Student: Which surface of the target, a TonB C-terminal domain-containing protein from Roseateles, does this nanobody cover?

The target sequence is: MRFFELFMVMVLAGASSFTSAAPSKLEPGRCPVKPPPQLSDKRLPNGEFFMTARYLLKADGAIEQITVEGKGPESFRRAIADAIRAYECVPAAADQEIESEFRIRIS

The starting binder is: QVQLVESGGGLVQAGDSLRLSCAASGRTDSIKAMGWFRQAPGKERERVASILISRGITDYADSVKGRFTISRDNAKRTLYLQMNTLKPEDTAVYYCAANSRRKRGYWGQGTQVTVSS

Computed backbone of the complex, before any changes:
């Protein structure tokens, strides 16, 4: 029996204050609906996988330029990207670069 | 093709209440979320309150929690902001904003709220 434990971990990078374009974490309440990634593969490798997603969250709530990096199956990266495309977000004053951590555990 | 028009701003005393209205017109059936923003002189525009319409989920900036209430009249397609216990630091131009399922953002022209001490 396989079950999926998906965690969204907000990690504050220890980036230097000299970095002019550091991504920010997603503000609580900005995207009230965040569907979890859907892992549909029948044969998933056991283990713990850490993925970093980056995307541009437009002021009008549109999401663009999704990239997902991390060691693990490509299907995990695709599932995370698809989940992010399905976020429902409220307007904001400005465009924001967002960085989000995903931890996938298959046991 | 959504137009947003704010009204209800004005000059009030600290402790007073005001209700802002945002009338939406045009293709309003595609609106998925709305919000109130404000910009004080010399400051960046900040989110005050928002609502995800399909879910009825509301959110507030910490500075206004317990004092401000966002609400919507679906039949009239009007967004409200009830502002109670107003403080001088609430002085700003208040803007209505909306986005649609087609990923389009709309902004009103703003309404001035001035709170004197």
């Amino acid at each position: 029996m396989r079950f999926f434990e998906l965690f969204m971990v907000m990690v504050l990078a220890g980036a230097s204050s000299f970095t002019s374009a550091a991504p920010s974490k997603l503000e609580p309440g900005r995207c009230p609906v965040k569907p979890p990634p859907q892992l549909s593969d029948k044969r998933l490798p056991n283990g713990e996988f850490f993925m970093t997603a980056r995307y541009l969250l437009k002021a009008d709530g549109a999401i663009e330029q999704i990239t997902v990096e991390g060691k693990g199956p490509e299907s995990f990266r695709r599932a995370i990207a698809d989940a992010i495309r399905a976020y429902e977000c409220v307007p904001a004053a400005a465009d924001q670069e967002i960085e989000s951590e995903f931890r996938i555990r298959i046991s | 093709q959504v137009q947003l028009v704010e009204s209800g701003g004005g000059l009030v005393q600290a402790g007073d209440s005001l209700r802002l209205s945002c009338a939406a017109s045009g293709r309003t059936d595609s609106i998925k979320a709305m919000g109130w923003f404000r910009q004080a002189p010399g400051k960046e525009r900040e989110r005050v309150a928002s609502i995800l319409i399909s879910r009825g989920i509301t959110d507030y900036a910490d500075s206004v929690k317990g004092r401000f209430t966002i609400s919507r009249d679906n039949a009239k397609r009007t967004l409200y902001l009830q502002m109670n216990t107003l403080k001088p630091e609430d002085t700003a131009v208040y803007y209505c904003a909306a986005n649609s399922r087609r990923k389009r953002g709309y902004w009103g022209q703003g309404t001035q709220v001035t709170v004197s001490s």

Tutor: Mostly loops: the target's E27 to V33, its E88 to A93, and its A59 and D60, which lead into a strand at G61 and A62. Numbering is sequential along each chain and follows no antibody scheme. Every structure and effect on binding here is a computed estimate, plausible but unmeasured.

Student: If the first round makes N99M in the binder's CDR3, does binding suffer?

Tutor: Yes, it is predicted to suffer badly. N99 hydrogen bonds to the backbone of target D60 and C89 and rests against D60 and P91. Methionine's side chain cannot replace those bonds, which may be why the variant has no reliable placement. The starting design remains the incumbent, the best so far, on which the next round builds.

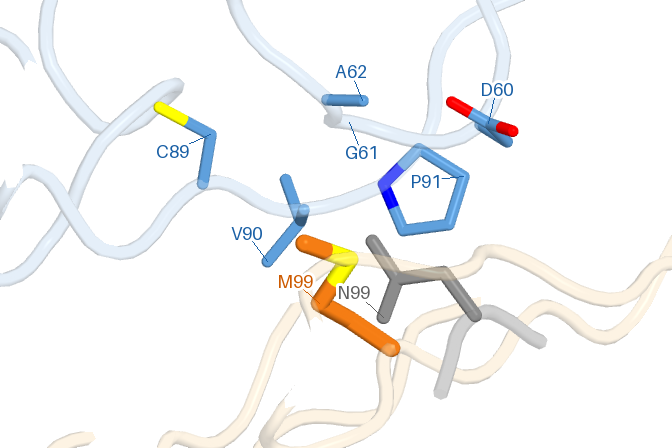
N99M is shown near target D60, C89 and P91, with the old side chain gray, the new one orange and target residues blue. Dashes in these pictures mark polar contacts in a single prediction; the text follows the consensus of the predictions, so the two can differ.

Student: Is I57V with G105E an improvement?

Tutor: No, a large predicted regression. In CDR2, I57 lies against target P32, while G105 in CDR3 grazes target D60. The variant's position is uncertain. Glutamate may repel D60, or the shorter valine may cover P32 less well.

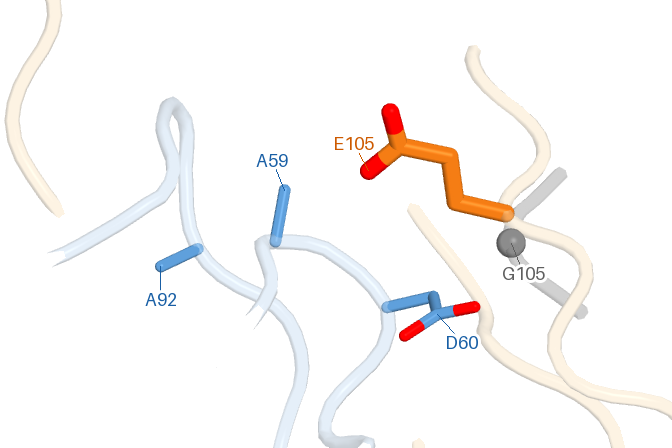
G105E is shown with target A59, D60 and A92.

Student: Would S50G make the binder better?

Tutor: Probably not; it looks far worse in the prediction. S50 in CDR2 sits against target V90, and with glycine no dependable complex emerges. Removing the side chain plausibly leaves a gap and loosens the backbone.

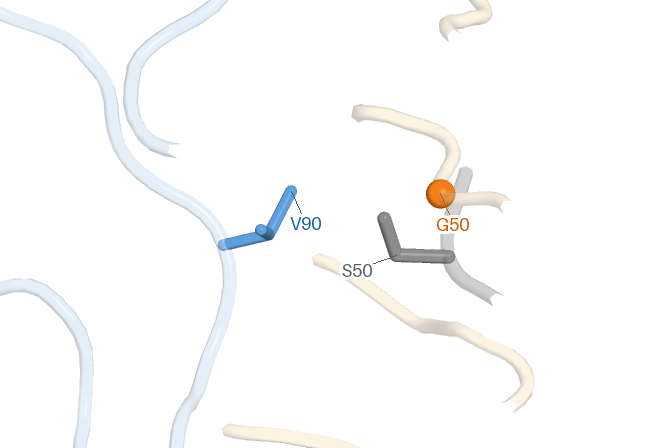
S50G is shown with target V90.

Student: Does binding suffer with L52I and S100T?

Tutor: Yes, it is expected to weaken. L52 in CDR2 meets target P32 and E88, whereas S100 in CDR3 has no regular partner. Both replacements branch close to the backbone and could alter loop shape, but the new contacts are too uncertain to blame either.

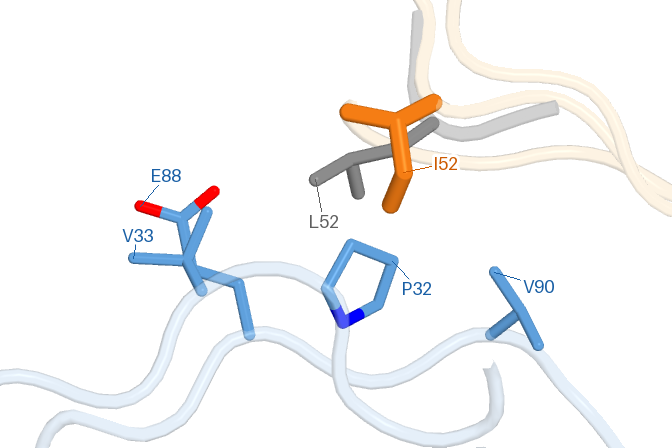
L52I is shown with target P32, V33, E88 and V90.

Student: Does I51M with L52Y represent an improvement?

Tutor: No, computed binding is much worse. Within CDR2, I51 makes no lasting contact, while L52 lies on target P32 and E88. Tyrosine may be too bulky there, or methionine may disturb the loop's support; no trustworthy arrangement emerges to settle it.

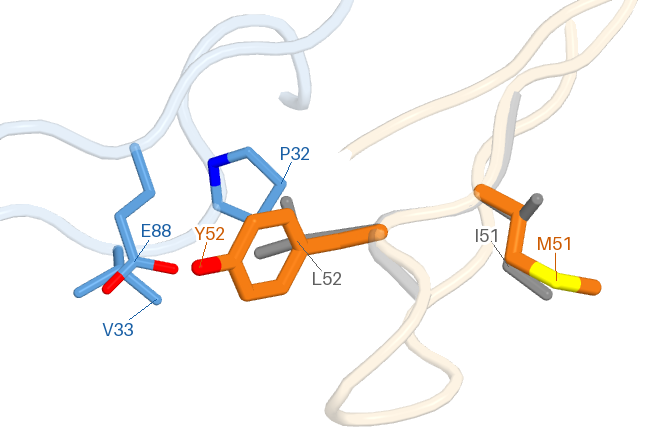
L52Y and I51M are laid onto the earlier design's pose beside target P32, V33 and E88.

Student: Would A33G with L52I make a better binder?

Tutor: Probably not; predicted binding is worse, with no settled docking. Glycine removes the methyl group that A33, in CDR1, places against target V90. Isoleucine reshapes the contact with target P32 and E88. Both pairs containing L52I lose, which casts suspicion on it without isolating it.

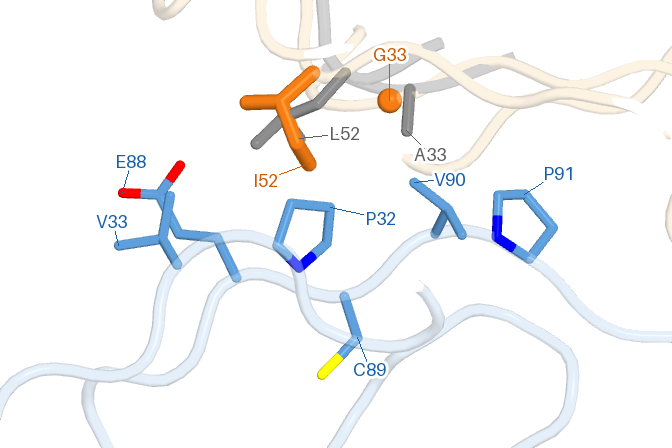
L52I and A33G are shown with target P32, E88 and V90.

Student: If A33Y and R104N are made, does binding suffer?

Tutor: Yes, severely, by the prediction. Binder A33 touches target V90, and R104 in CDR3 only brushes target D60. The variant cannot be placed with confidence. A ring may crowd V90, though losing a positive charge near D60 could also matter.

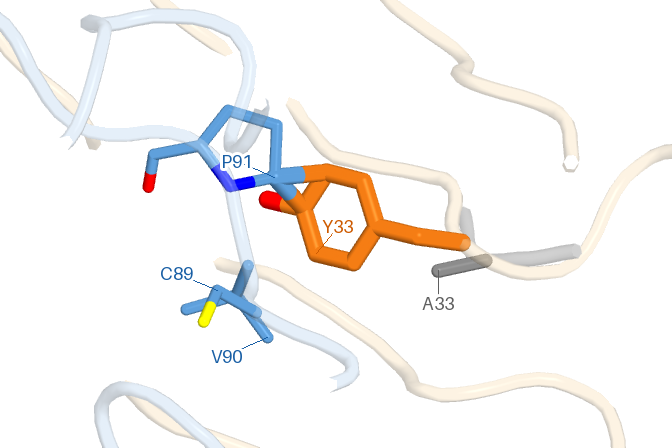
A33Y is shown with target C89, V90 and P91.

Student: Is K32L with M34E, both in CDR1, an improvement?

Tutor: Yes, a predicted improvement, and it becomes the incumbent. Binder K32 only skims target C89, whereas L32 settles against target E88, presumably along its nonpolar stem. Binder M34 has no consistent contact, and E34 just reaches target P91. The gain comes although binder R55 loses its salt bridge to target E88 and binder W107 loses contact with target A92. Neither substitution can take sole credit.

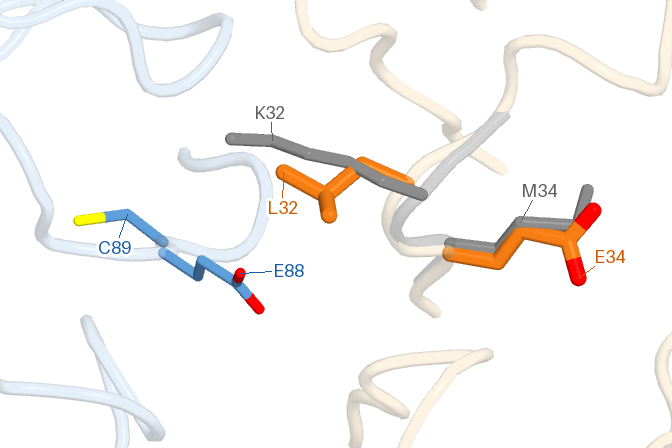
K32L and M34E are shown with target E88 and C89.

Student: Would adding L32F and A97S make it better?

Tutor: Probably not; modelled binding is far worse, with no clear placement. Binder L32 rests on target E88, and A97 at the base of CDR3 lightly touches target P91. A rigid ring may fit less well than leucine, or serine's hydroxyl may be unwelcome beside proline.

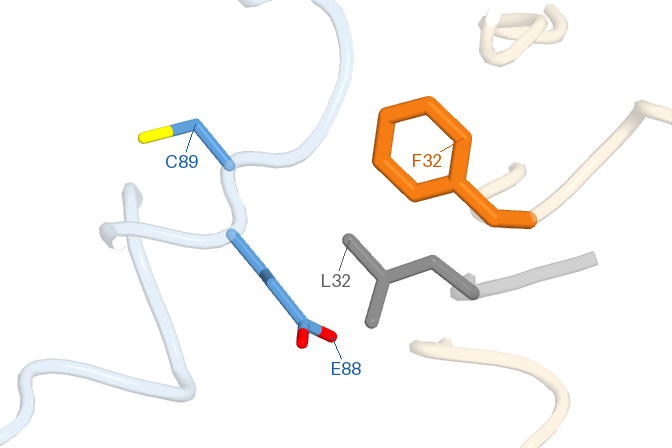
L32F is shown with target E88 and C89.

Student: Would binding suffer from D59L with R104S?

Tutor: Yes, a steep loss is predicted. D59 in CDR2 lies against target G29, and binder R104 is at the fringe of target D60. Both substitutions remove a charge, but without a credible complex the contacts leave the cause open.

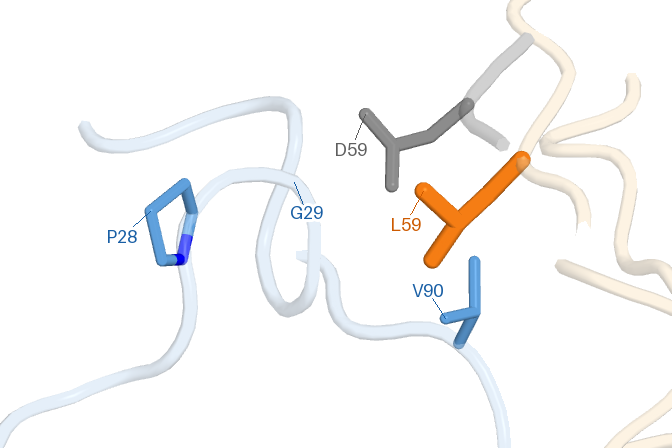
D59L is shown with target P28, G29 and V90.

Student: Does E34G with N99Y improve on the incumbent?

Tutor: No, it is a major computed regression, and its docking is unresolved. Tyrosine probably cannot reproduce binder N99's hydrogen bonds to the backbone of target D60 and C89. Glycine also removes binder E34's faint touch on target P91 and may loosen the fold.

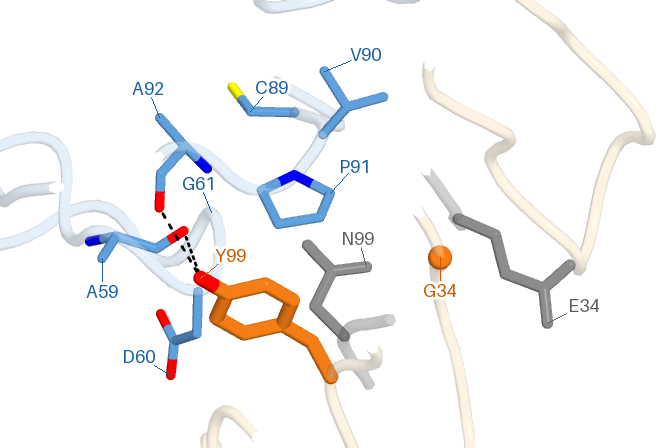
N99Y and E34G are shown with target D60, C89 and P91.

Student: Would G105L make the binder better?

Tutor: Probably, yes; predicted binding improves. Where glycine in CDR3 hardly reaches target D60, leucine lies against target A59, D60 and P91. It seems to fill unused space with a nonpolar side chain suited to alanine and proline, without the charge that the earlier glutamate brings near D60. G105L joins K32L and M34E in the incumbent.

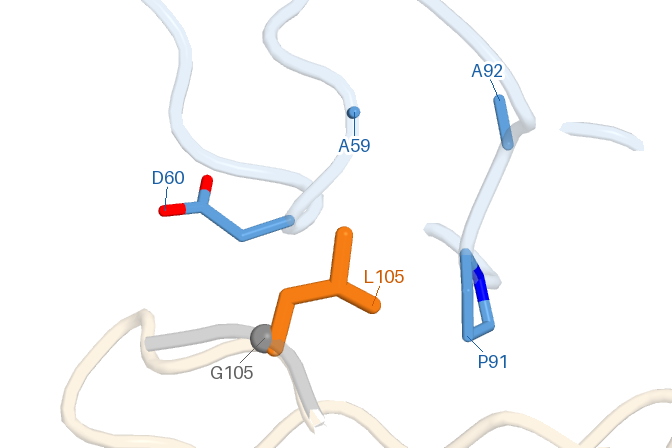
G105L is shown with target A59, D60, P91 and A92.

Student: If S50G and K103I are made, does binding suffer?

Tutor: Yes, it is expected to fall sharply, and no firm arrangement appears. Binder S50 meets target V90, and K103 in CDR3 meets target A62. S50G alone is already damaging in an earlier round, so this says little about isoleucine.

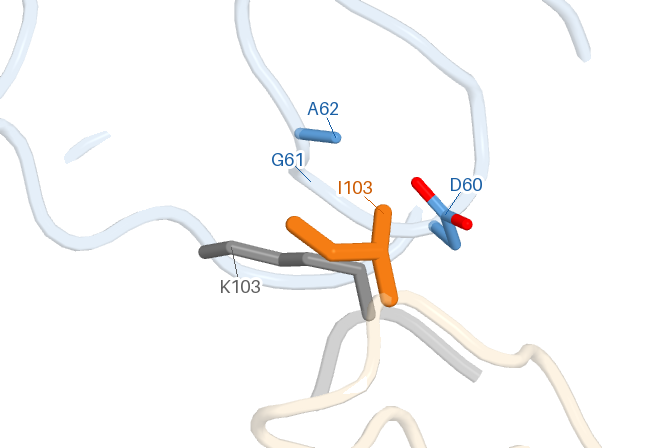
K103I is shown with target D60, G61 and A62.

Student: Is A33L an improvement?

Tutor: No, a large predicted regression, with no convincing fit to the target. This time the substitution at binder position 33 stands alone. Alanine fits against target V90, and I infer that there is little room for more, even when the side chain is hydrophobic.

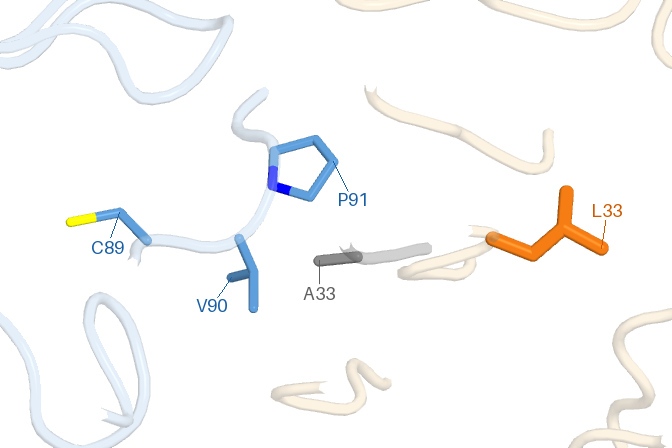
A33L is laid onto the earlier design's pose beside target C89, V90 and P91.

Student: Would R101Y with R102S make a better binder?

Tutor: Probably, yes; computed binding is better, and both enter the incumbent. Neither CDR3 position holds a steady target contact before or after, so the contacts do not explain it. Removing adjacent positive charges might favor a useful loop shape, but that is conjecture.

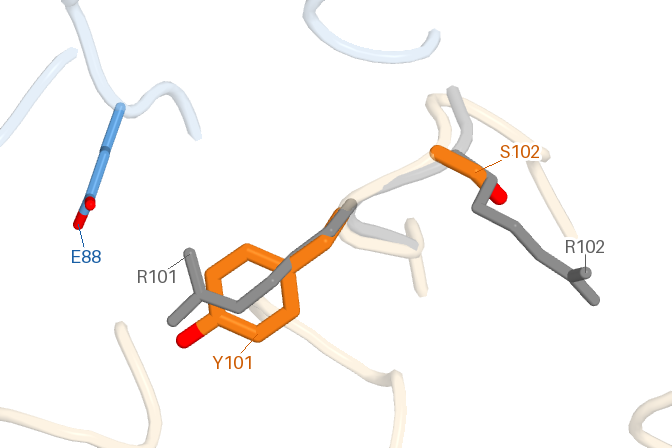
R101Y and R102S are shown with target E88.

Student: Does binding suffer with A97M?

Tutor: Yes, greatly, according to the prediction. Alanine only grazes target P91, while methionine presses on P91 and A92, and binder R47 gains a hydrogen bond to the backbone of target P28. However, binder F37 loses target A93 and binder L105 loses target P91. The longer side chain may win its contacts by displacing its neighbors.

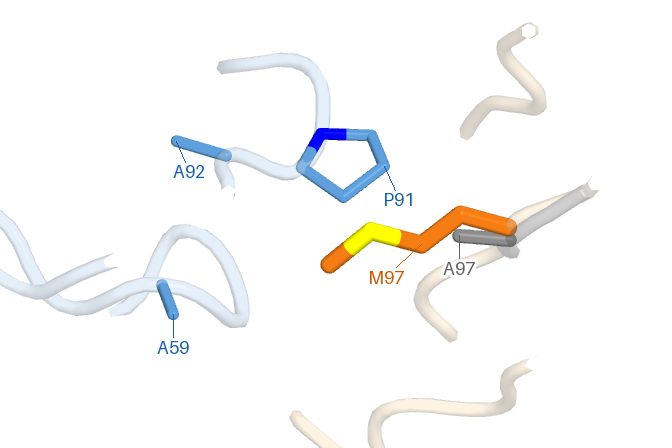
A97M is shown with target A59, P91 and A92.

Student: Does N99T represent an improvement?

Tutor: No, predicted binding is far worse. Threonine keeps the hydrogen bond to the backbone of target D60 and still lies against D60 and P91. The bond to target C89 disappears, as does binder L105's contact with P91. Asparagine's longer amide apparently bridges the target's loops in a way threonine cannot.

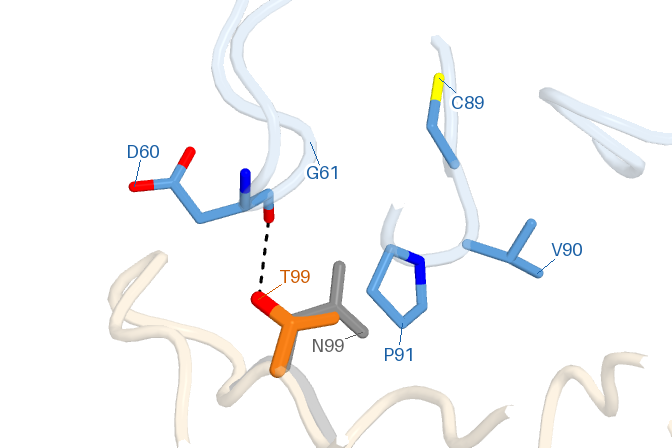
N99T is shown with target D60, C89 and P91.

Student: Would A33W with K103W make the binder better?

Tutor: Probably not; the prediction is much worse and gives no secure placement. In the incumbent, A33 meets target V90 and K103 lies along target G61 and A62. Crowding at binder position 33 would agree with A33L, though K103W may contribute.

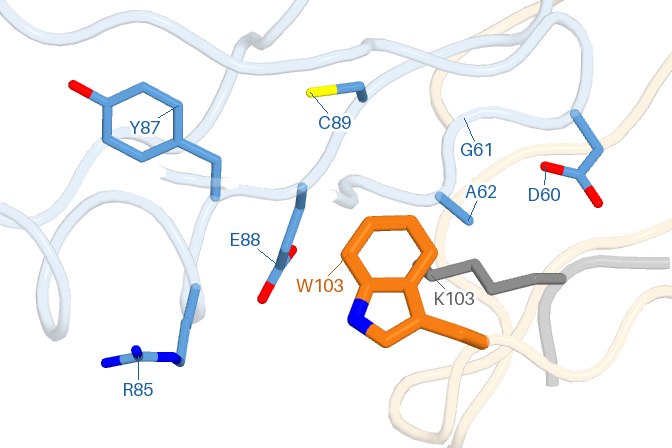
K103W is shown with target D60, G61, A62 and E88.

Student: Which design is best overall?

Tutor: The one carrying K32L, M34E, R101Y, R102S and G105L, which is predicted to bind far better than the start and has a confidently modelled interface.

Its sequence is: QVQLVESGGGLVQAGDSLRLSCAASGRTDSILAEGWFRQAPGKERERVASILISRGITDYADSVKGRFTISRDNAKRTLYLQMNTLKPEDTAVYYCAANSYSKRLYWGQGTQVTVSS

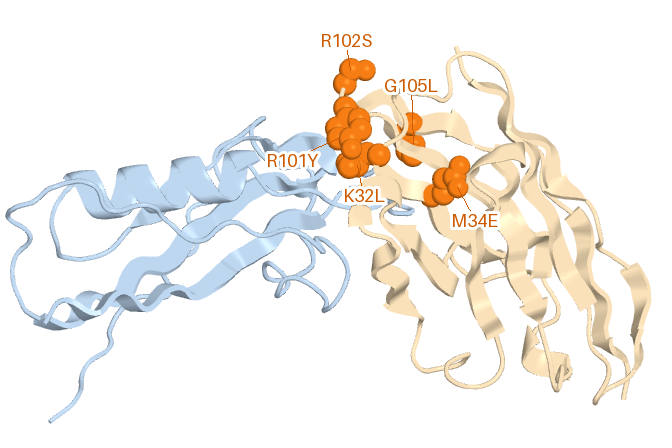
The whole final complex is shown with the target pale blue, the binder pale orange and side chains that differ from the start as orange spheres.

Student: So what does this target want from a binder?

Tutor: The predictions favor asparagine at binder position 99, bridging the backbone of target D60 and C89. They favor small side chains nearby: binder A33 and S50 against target V90, and binder A97 beside target P91. Leucine suits binder position 105, over target A59, D60 and P91. Binder L32, on target E88, is supported only together with E34, and Y101 only together with S102.

Around that center, the binder's L52 and I57 cover target P32, its R55 meets target V33, its D59 meets target G29, and its K103 follows target G61 and A62. In the framework, R47 forms a salt bridge with target E27, while F37, R45 and W107 cover target P91 to A93, though no round varies these framework residues.

The predictions argue against bulk at binder positions 33 and 97, glycine at 50, and replacing N99. Less certainly, since the evidence comes from paired substitutions, they disfavor changing binder L52, a ring at 32 and an acid at 105.